Nanobody recognition of DNA damage-inducible protein I

The target is DNA damage-inducible protein I from Budviciaceae, possibly a single domain of it: MRVEITIDKRNQKQLPSDGLAVVENELQERLSKKYPGTGIRVRFSSATSISVTGGSKDQSAAVNKIVEQMFEESEEWMSN

The starting nanobody, numbered sequentially like the target, is: QVQLVESGGGLVQPGGSLRLSCAASGSIDSIFASGWYRQAPGEQRESVASMIGRSFTLYADSVKGRFTISRDNAKNTVALQMNSLKPEDTAVYYCHANVYAGGVTEDYWGQGTQVTVSS

The two are predicted to dock like this:
């Protein structure tokens, strides 16, 4: 299974220092127990989006919920 | 199938305000990201404001402090309040959403709404 998050390149200044790595590390932490073999990439692109590939329907649904909750809780991990 | 419909564009004087709205229709399980992009004549499309999930916001430097993105939880809509408008804000504004539905995540774009800031 692979999860890719893209963030629009023009938003770079609004992320914390090394903001792509911050997002990647948080997602890795949240997926590590349930989906330890998941490939994760966070990069800049021309639009902000997520792509989940190589998983079952149930796995894709679970990952989308995890990512939604992760960003709902951004105050807990984005600013530190 | 998901469709995005923009509204609220128009002609306004410098210093004025407009509110754009984008309604998502169709069967939707969740929205990862939504927001507004714009394209002026002779330029590439650029991000204006984005929301990841329901609360995490990103703004272009040129609109920060003047534009506010918000989401209407009851109507599954995203809005852009545009204050202190300038001639350089003139562009076609596109709604964007990255939507999870039916086991897949896909990007959707609206048709665009014209915003013109001119005396």
């Amino acid at each position: 299974m692979r999860v890719e998050i893209t963030i629009d390149k023009r938003n770079q200044k609004q992320l914390p220092s090394d903001g792509l790595a911050v997002v990647e590390n948080e997602l890795q932490e949240r997926l590590s127990k349930k989906y330890p073999g998941t490939g994760i990439r966070v990069r800049f692109s021309s639009a902000t989006s997520i792509s989940v590939t190589g998983g079952s329907k149930d796995q894709s649904a679970a990952v989308n919920k995890i990512v939604e909750q992760m960003f709902e809780e951004s105050e807990e991990w984005m600013s530190n | 199938q998901v469709q995005l419909v923009e509204s609220g564009g128009g002609l306004v004087q410098p210093g004025g305000s407009l509110r754009l709205s984008c309604a998502a229709s169709g069967s939707i399980d969740s929205i990862f990201a939504s927001g507004w992009y714009r394209q002026a004549p002779g330029e590439q499309r650029e991000s204006v404001a984005s929301m990841i999930g329901r609360s995490f916001t990103l703004y272009a430097d040129s609109v920060k402090g003047r534009f506010t993105i918000s989401r209407d939880n009851a109507k599954n809509t995203v809005a852009l309040q545009m204050n202190s408008l300038k001639p350089e804000d003139t562009a076609v504004y596109y709604c964007h959403a990255n939507v999870y539905a039916g086991g897949v995540t896909e990007d959707y774009w609206g048709q665009g709404t014209q915003v013109t800031v001119s005396s």

Every structure and outcome here is a computed prediction, and none comes from a laboratory measurement.

The first design makes the edit L58Y in the starting nanobody, which serves as the parent, the best design so far. Leu58 in CDR2 rests against the target's Asn11 and Gln14. Bearing this substitution, the binder is predicted to bind less strongly. Tyrosine keeps those contacts and reaches Arg10, but the binder's Tyr37 switches its hydrogen bond from the target's Thr48 backbone to Asp8. The larger, hydroxyl-bearing ring may unsettle its neighbors.

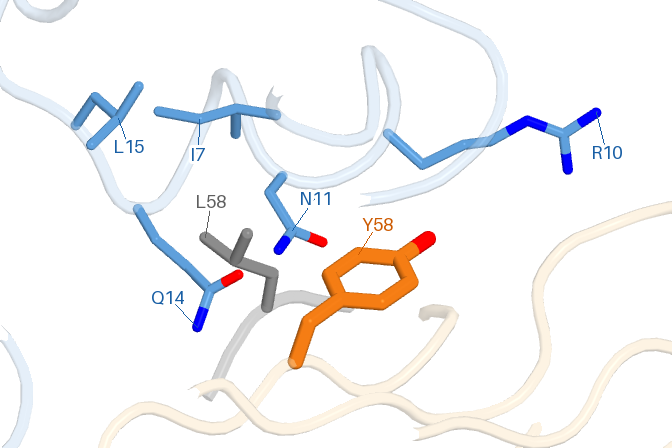
L58Y near the target's Arg10, Asn11 and Gln14, with the old side chain gray, the new one orange and target residues blue. The close-ups each come from a single predicted structure, whose polar contacts are dashed; the discussion ignores those that don't recur across predictions.

The next design combines I52R and L58E in CDR2. Ile52 lies against the target's Thr48 and Phe71, and Leu58 against Asn11 and Gln14. Versus the parent, this variant is predicted to be a far weaker binder. No reliable bound arrangement emerges. Putting charges in place of nonpolar contacts is plausibly costly, though either edit could be responsible.

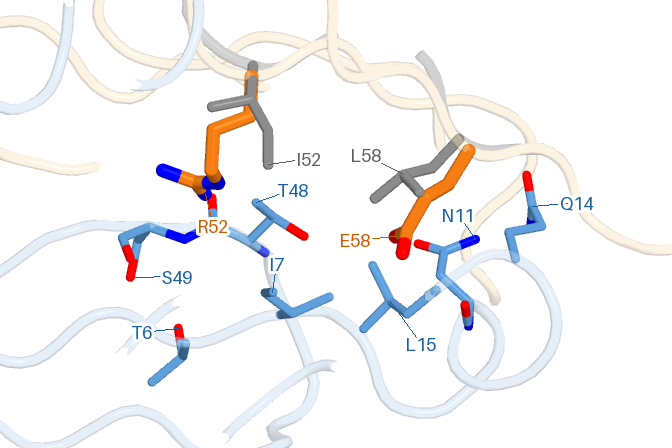
I52R and L58E laid onto the parent's pose, near the target's Asn11, Gln14 and Thr48.

R54S and V104I come together. Arg54 in CDR2 only grazes the target's Glu68 and Glu72, and Val104 in CDR3 has no lasting contact. The expected effect is that binding gets neither stronger nor weaker. Ser54 brushes Glu72 and Ile104 stays clear of the target, suggesting that both positions are peripheral.

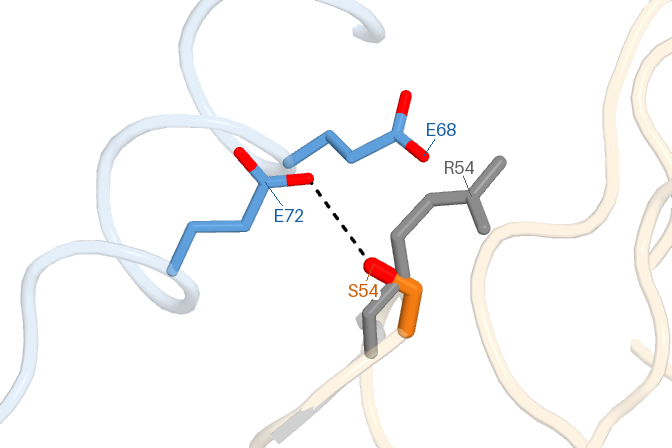
R54S beside the target's Glu68 and Glu72.

Y100L changes a CDR3 residue that lies along a target helix at Ser60, Ala61 and Asn64. This edit is predicted to favor binding. Leucine gives up Ser60 but keeps Ala61 and Asn64. Elsewhere, the binder's Ser55 gains hydrogen bonds to the target's Glu72, and its Thr105 bonds to the backbone of the target's Ile50. A smaller nonpolar side chain may let the surrounding loops settle more comfortably. This design becomes the parent.

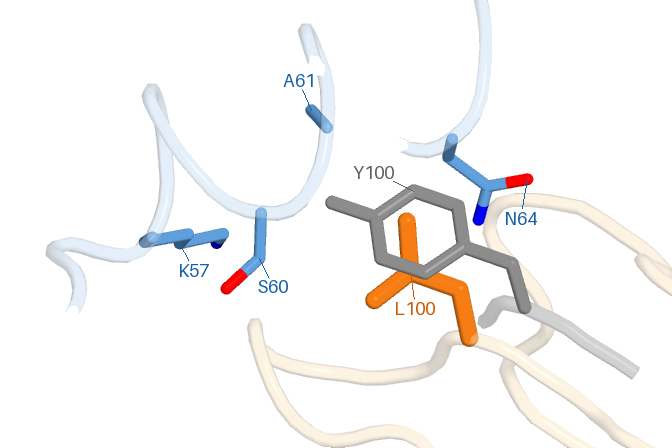
Y100L beside the target's Ser60, Ala61 and Asn64.

S50F and Y59R both fall in CDR2. Ser50 skims the target's Thr48, while Tyr59 forms a backbone hydrogen bond to Gln14. With these substitutions, the binder is expected to bind less strongly. Phe50 presses against Thr48 and Arg59 preserves the backbone bond, but the binder's Glu46 loses the target's Arg10. Crowding by the ring or the added charge could be at fault.

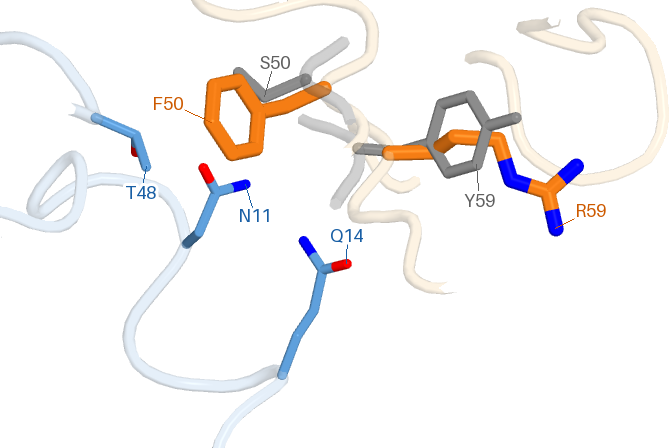
S50F and Y59R near the target's Asn11, Gln14 and Thr48.

I52F replaces the isoleucine that meets the target's Thr48 and Phe71. The variant is predicted to be a weaker binder than the parent. The ring retains those partners and extends to Ile5 and Ile7, while the binder's Arg54 and Ser55 lose their hydrogen bonds to Glu72. Extra nonpolar contact does not ensure a better fit, and here the bulk may displace the loop.

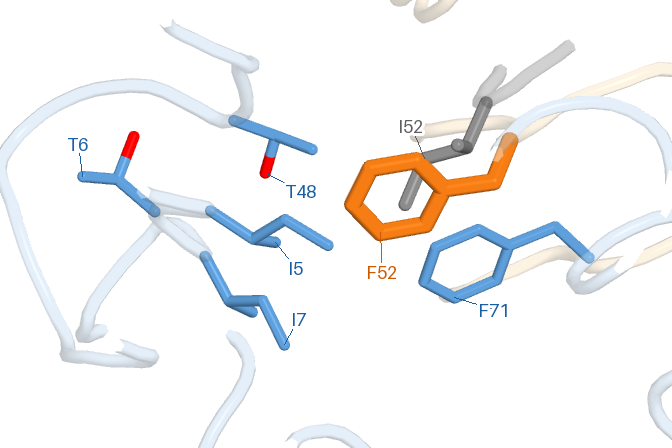
I52F among the target's Ile5, Ile7, Thr48 and Phe71.

Another design pairs F56N with L58F. Phe56 in CDR2 sits against the target's Phe71, Ser74 and Met78, and Leu58 against Asn11 and Gln14. The likely effect in the prediction is weaker binding. Asn56 hydrogen-bonds to Ser74 and the Phe71 backbone, and Phe58 adds contact with Leu15. Polar bonds may be poor compensation for an aromatic ring covering a largely nonpolar patch, although the edits are not separated.

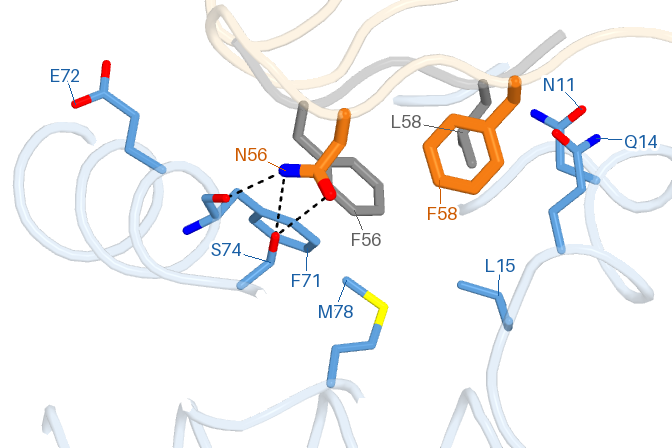
F56N and L58F near the target's Asn11, Gln14, Leu15, Phe71, Ser74 and Met78.

R54S is now made alone. In the present parent, Arg54 forms a salt bridge with the target's Glu68 and a backbone hydrogen bond to Glu72. The edit has a roughly neutral influence on predicted binding. Serine merely brushes Glu68, and the binder's Ser55 loses its bonds to Glu72. These polar links seem to be worth little, perhaps because water can satisfy the same groups.

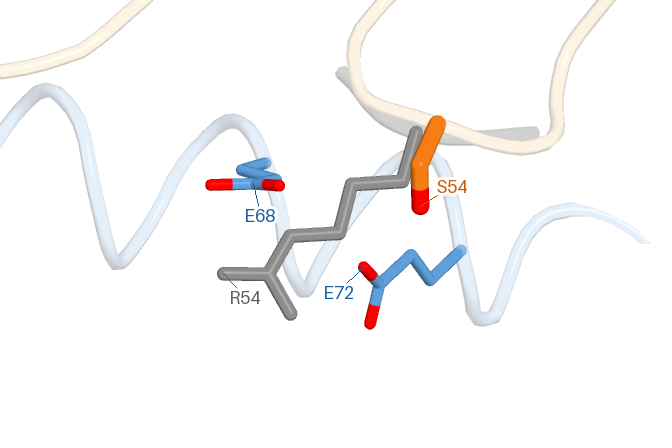
R54S next to the target's Glu68 and Glu72.

R54Y puts an aromatic ring in place of the same arginine, with its links to the target's Glu68 and Glu72. Bearing this substitution, the binder is predicted to bind with about the same strength. Tyrosine lies against both glutamates without a salt bridge. Charged, small and aromatic side chains fare alike here, as would suit a position at the rim of the interface.

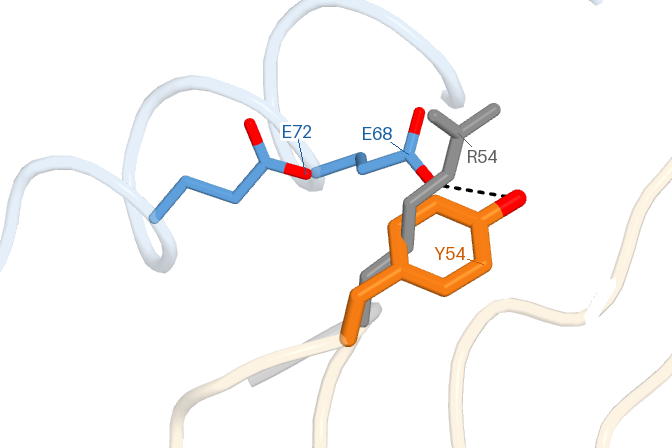
R54Y beside the target's Glu68 and Glu72.

A33W enlarges a CDR1 residue that touches the target's Thr48. Versus the parent, this variant is expected to be the weaker binder. Tryptophan finds no stable contact with the target, and the binder's Thr105 loses its bond to the target's Ile50 backbone. A new salt bridge from the binder's Arg71 to Glu68 does not make up the difference. The space that holds a methyl group is probably too small for an indole.

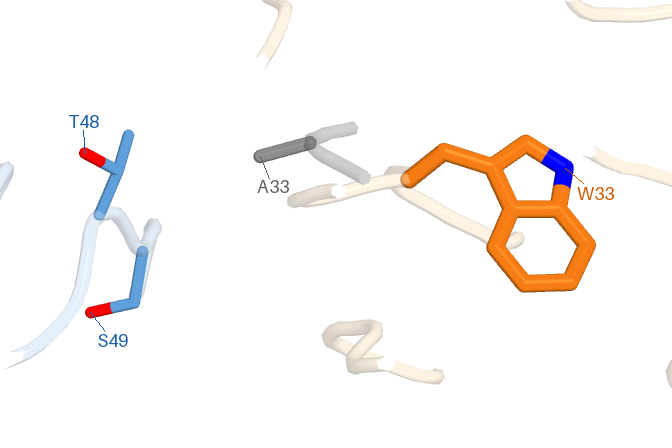
A33W near the target's Thr48 and Ser49.

L58I swaps the leucine against the target's Asn11 and Gln14 for its isomer. The predicted effect is that binding gets weaker. Isoleucine keeps the same partners, but the binder's Ser30 loses a hydrogen bond to Asn64, and Arg54 and Ser55 lose backbone bonds to Glu72. These changes do not clearly explain the result; branching nearer the backbone may simply fit less well.

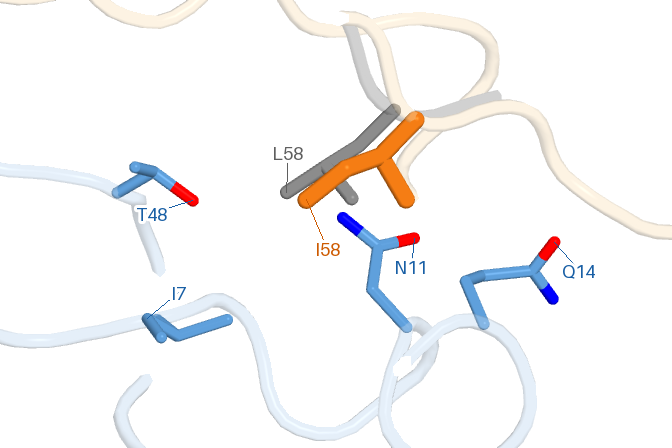
L58I near the target's Ile7, Asn11 and Gln14.

Y59S is combined with N98W. Tyr59 makes its backbone bond to the target's Gln14, while Asn98 in CDR3 lies against Ser49 and hydrogen-bonds to the backbone of Ile50. Together these edits strongly disfavor binding in the prediction, which yields no dependable complex. Tryptophan could both remove the bond to the target's strand and obstruct the approach, but losing the Tyr59 ring may also matter.

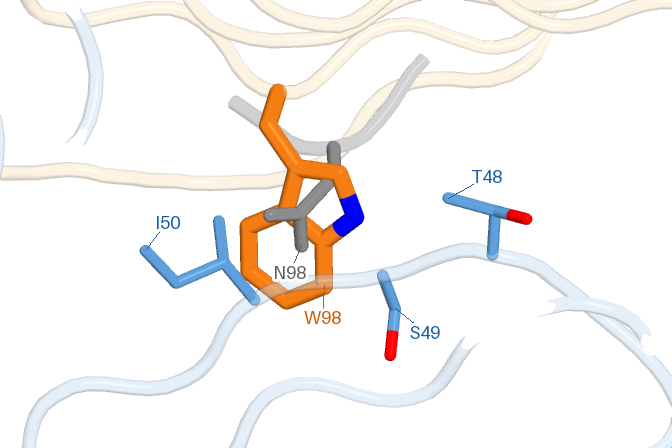
N98W near the target's Thr48, Ser49 and Ile50.

S30N accompanies R54S. Ser30 in CDR1 hydrogen-bonds to the target's Asn64, and Arg54 engages Glu68 and Glu72. With both substitutions, the binder's predicted binding strength is essentially unchanged. Asn30 bonds to Glu68 instead, and Ser54 only skims the glutamates. Trading one hydrogen bond for another along this helix appears to make little difference.

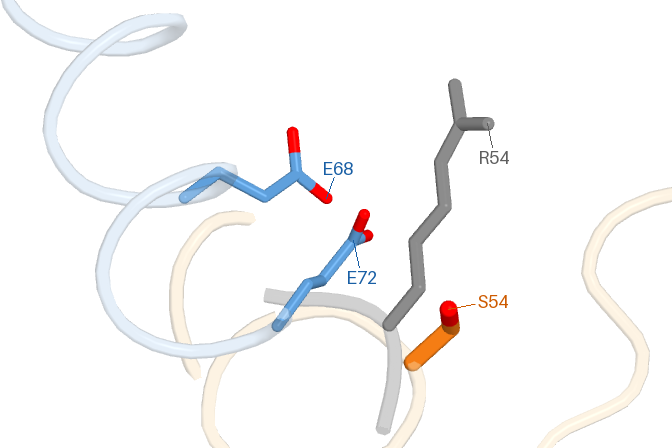
R54S near the target's Glu68 and Glu72.

G102D and T105N both alter CDR3. Gly102 scarcely meets the target's Lys57, and Thr105 hydrogen-bonds to the backbone of Ile50. The variant is predicted to be a far stronger binder than the parent. Asp102 forms a salt bridge with Lys57. Asn105 lies against Ile50 and hydrogen-bonds to Asn64, which the binder's Ser30 relinquishes. Charge pairing and an amide spanning strand and helix could each help anchor the loop, and their shares are unknown. This design becomes the parent.

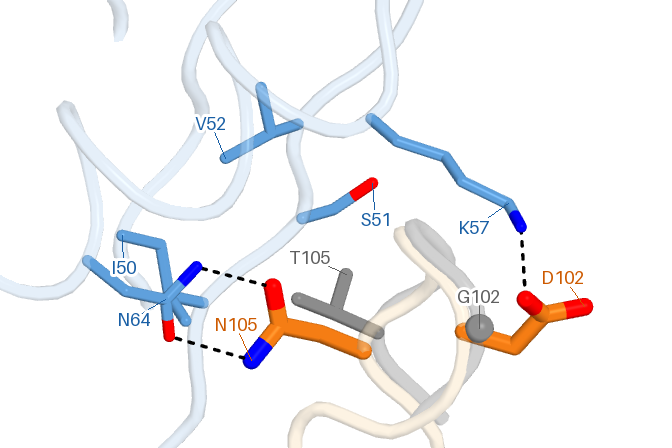
G102D and T105N near the target's Ile50, Lys57 and Asn64.

S30D is paired with L58F. Ser30 now only grazes the target's Asn64 and Glu68, while Leu58 still meets Asn11 and Gln14. The expected effect is that binding gets stronger. Asp30 forms a salt bridge with Lys65, despite sitting near the like charge of Glu68. Phe58 keeps the leucine's partners and adds Ile7, and the binder's Arg45 gains a backbone bond to Arg10. The charge pair or the added nonpolar contact may be responsible; L58F also appeared in a weaker design, with F56N, and is never tested alone. Both edits carry into the new parent.

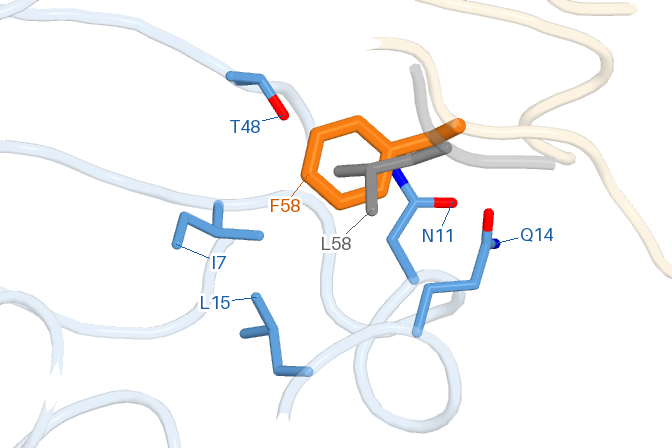
L58F near the target's Ile7, Asn11 and Gln14.

The next design carries S50N and G103M. Ser50 lightly touches the target's Asn11 and Thr48, and Gly103 in CDR3 makes a backbone hydrogen bond to Ser60. These edits are predicted to disfavor binding. Asn50 bonds to Asn11, while Met103 keeps the backbone bond and adds contact with Ser56 and Lys57. The contacts do not account for the decline, though position 50 may be cramped or the loop may need glycine's flexibility.

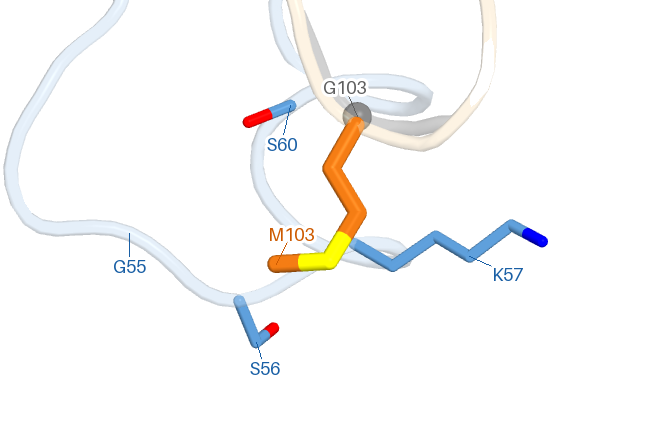
G103M beside the target's Ser56, Lys57 and Ser60.

S50K is made with D102Q. Ser50 has its light contact with the target's Asn11 and Thr48, and Asp102 its salt bridge with Lys57. Bearing these substitutions, the binder is predicted to bind less strongly. Lys50 lies against Thr48 and forms a salt bridge with Asp8, while Gln102 holds Lys57 by a hydrogen bond alone. The binder's Tyr37 loses contact with Ala47. The lost charge pair, crowding at position 50, or both may outweigh the new bridge.

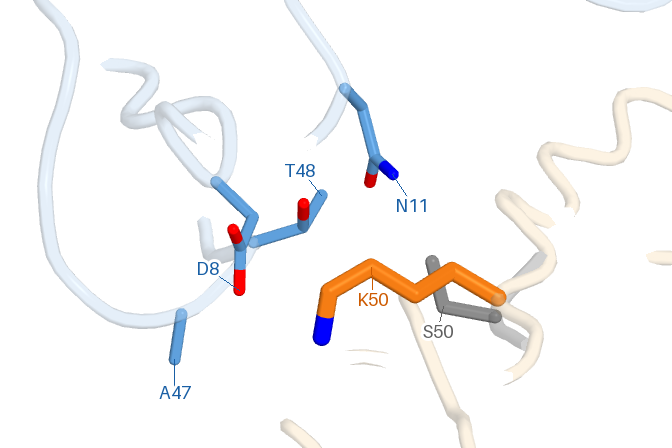
S50K near the target's Asp8, Asn11 and Thr48.

The best design overall carries S30D, L58F, Y100L, G102D and T105N. It is predicted to bind far more strongly than the starting nanobody, with a confidently modelled interface. Its sequence is: QVQLVESGGGLVQPGGSLRLSCAASGSIDDIFASGWYRQAPGEQRESVASMIGRSFTFYADSVKGRFTISRDNAKNTVALQMNSLKPEDTAVYYCHANVLADGVNEDYWGQGTQVTVSS

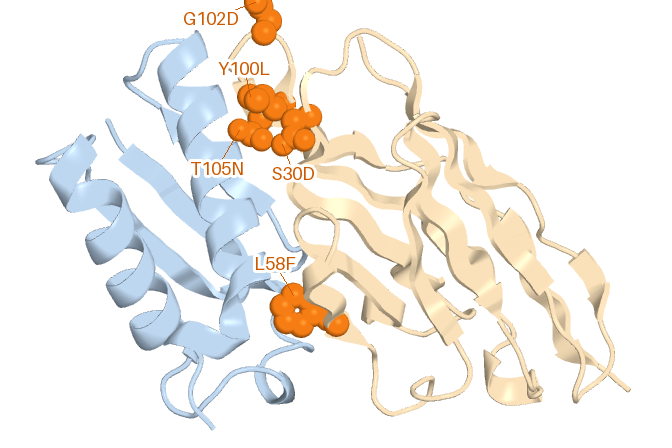
The final complex, with the target pale blue, the binder pale orange and side chains that differ from the start as orange spheres.

The predictions favor a binder that covers the target from Ala47 to Ile50, and the helical surface around Val67 and Phe71, with closely fitted side chains. Binder Phe32, Ala33, Ile52 and Phe56 supply much of this contact, with Tyr37 against Ala47 and Asn98 bonding to the Ile50 backbone. Position 33 is best kept small, 52 aliphatic and probably 56 aromatic. Leucine is favored over tyrosine at 100. Position 58, facing Asn11 and Gln14, is sensitive to shape: leucine serves and phenylalanine is present in the best design, whereas tyrosine and isoleucine lower predicted binding.

Around this core, the favored design places acidic residues opposite the target's lysines, with Asp102 at Lys57 and Asp30 at Lys65, and an amide at 105 reaching Asn64. Each of these arrived alongside another edit, so their individual value is uncertain. Position 54 tolerates varied side chains.

The predictions argue against added bulk at 33 and 52. On the less direct evidence of paired edits, they also discourage enlarging Ser50, Asn98 or Gly103, replacing Tyr59, putting charges at 52 and 58, and neutralizing Asp102. On this target, a new contact seems to help only when the surrounding fit can accommodate it.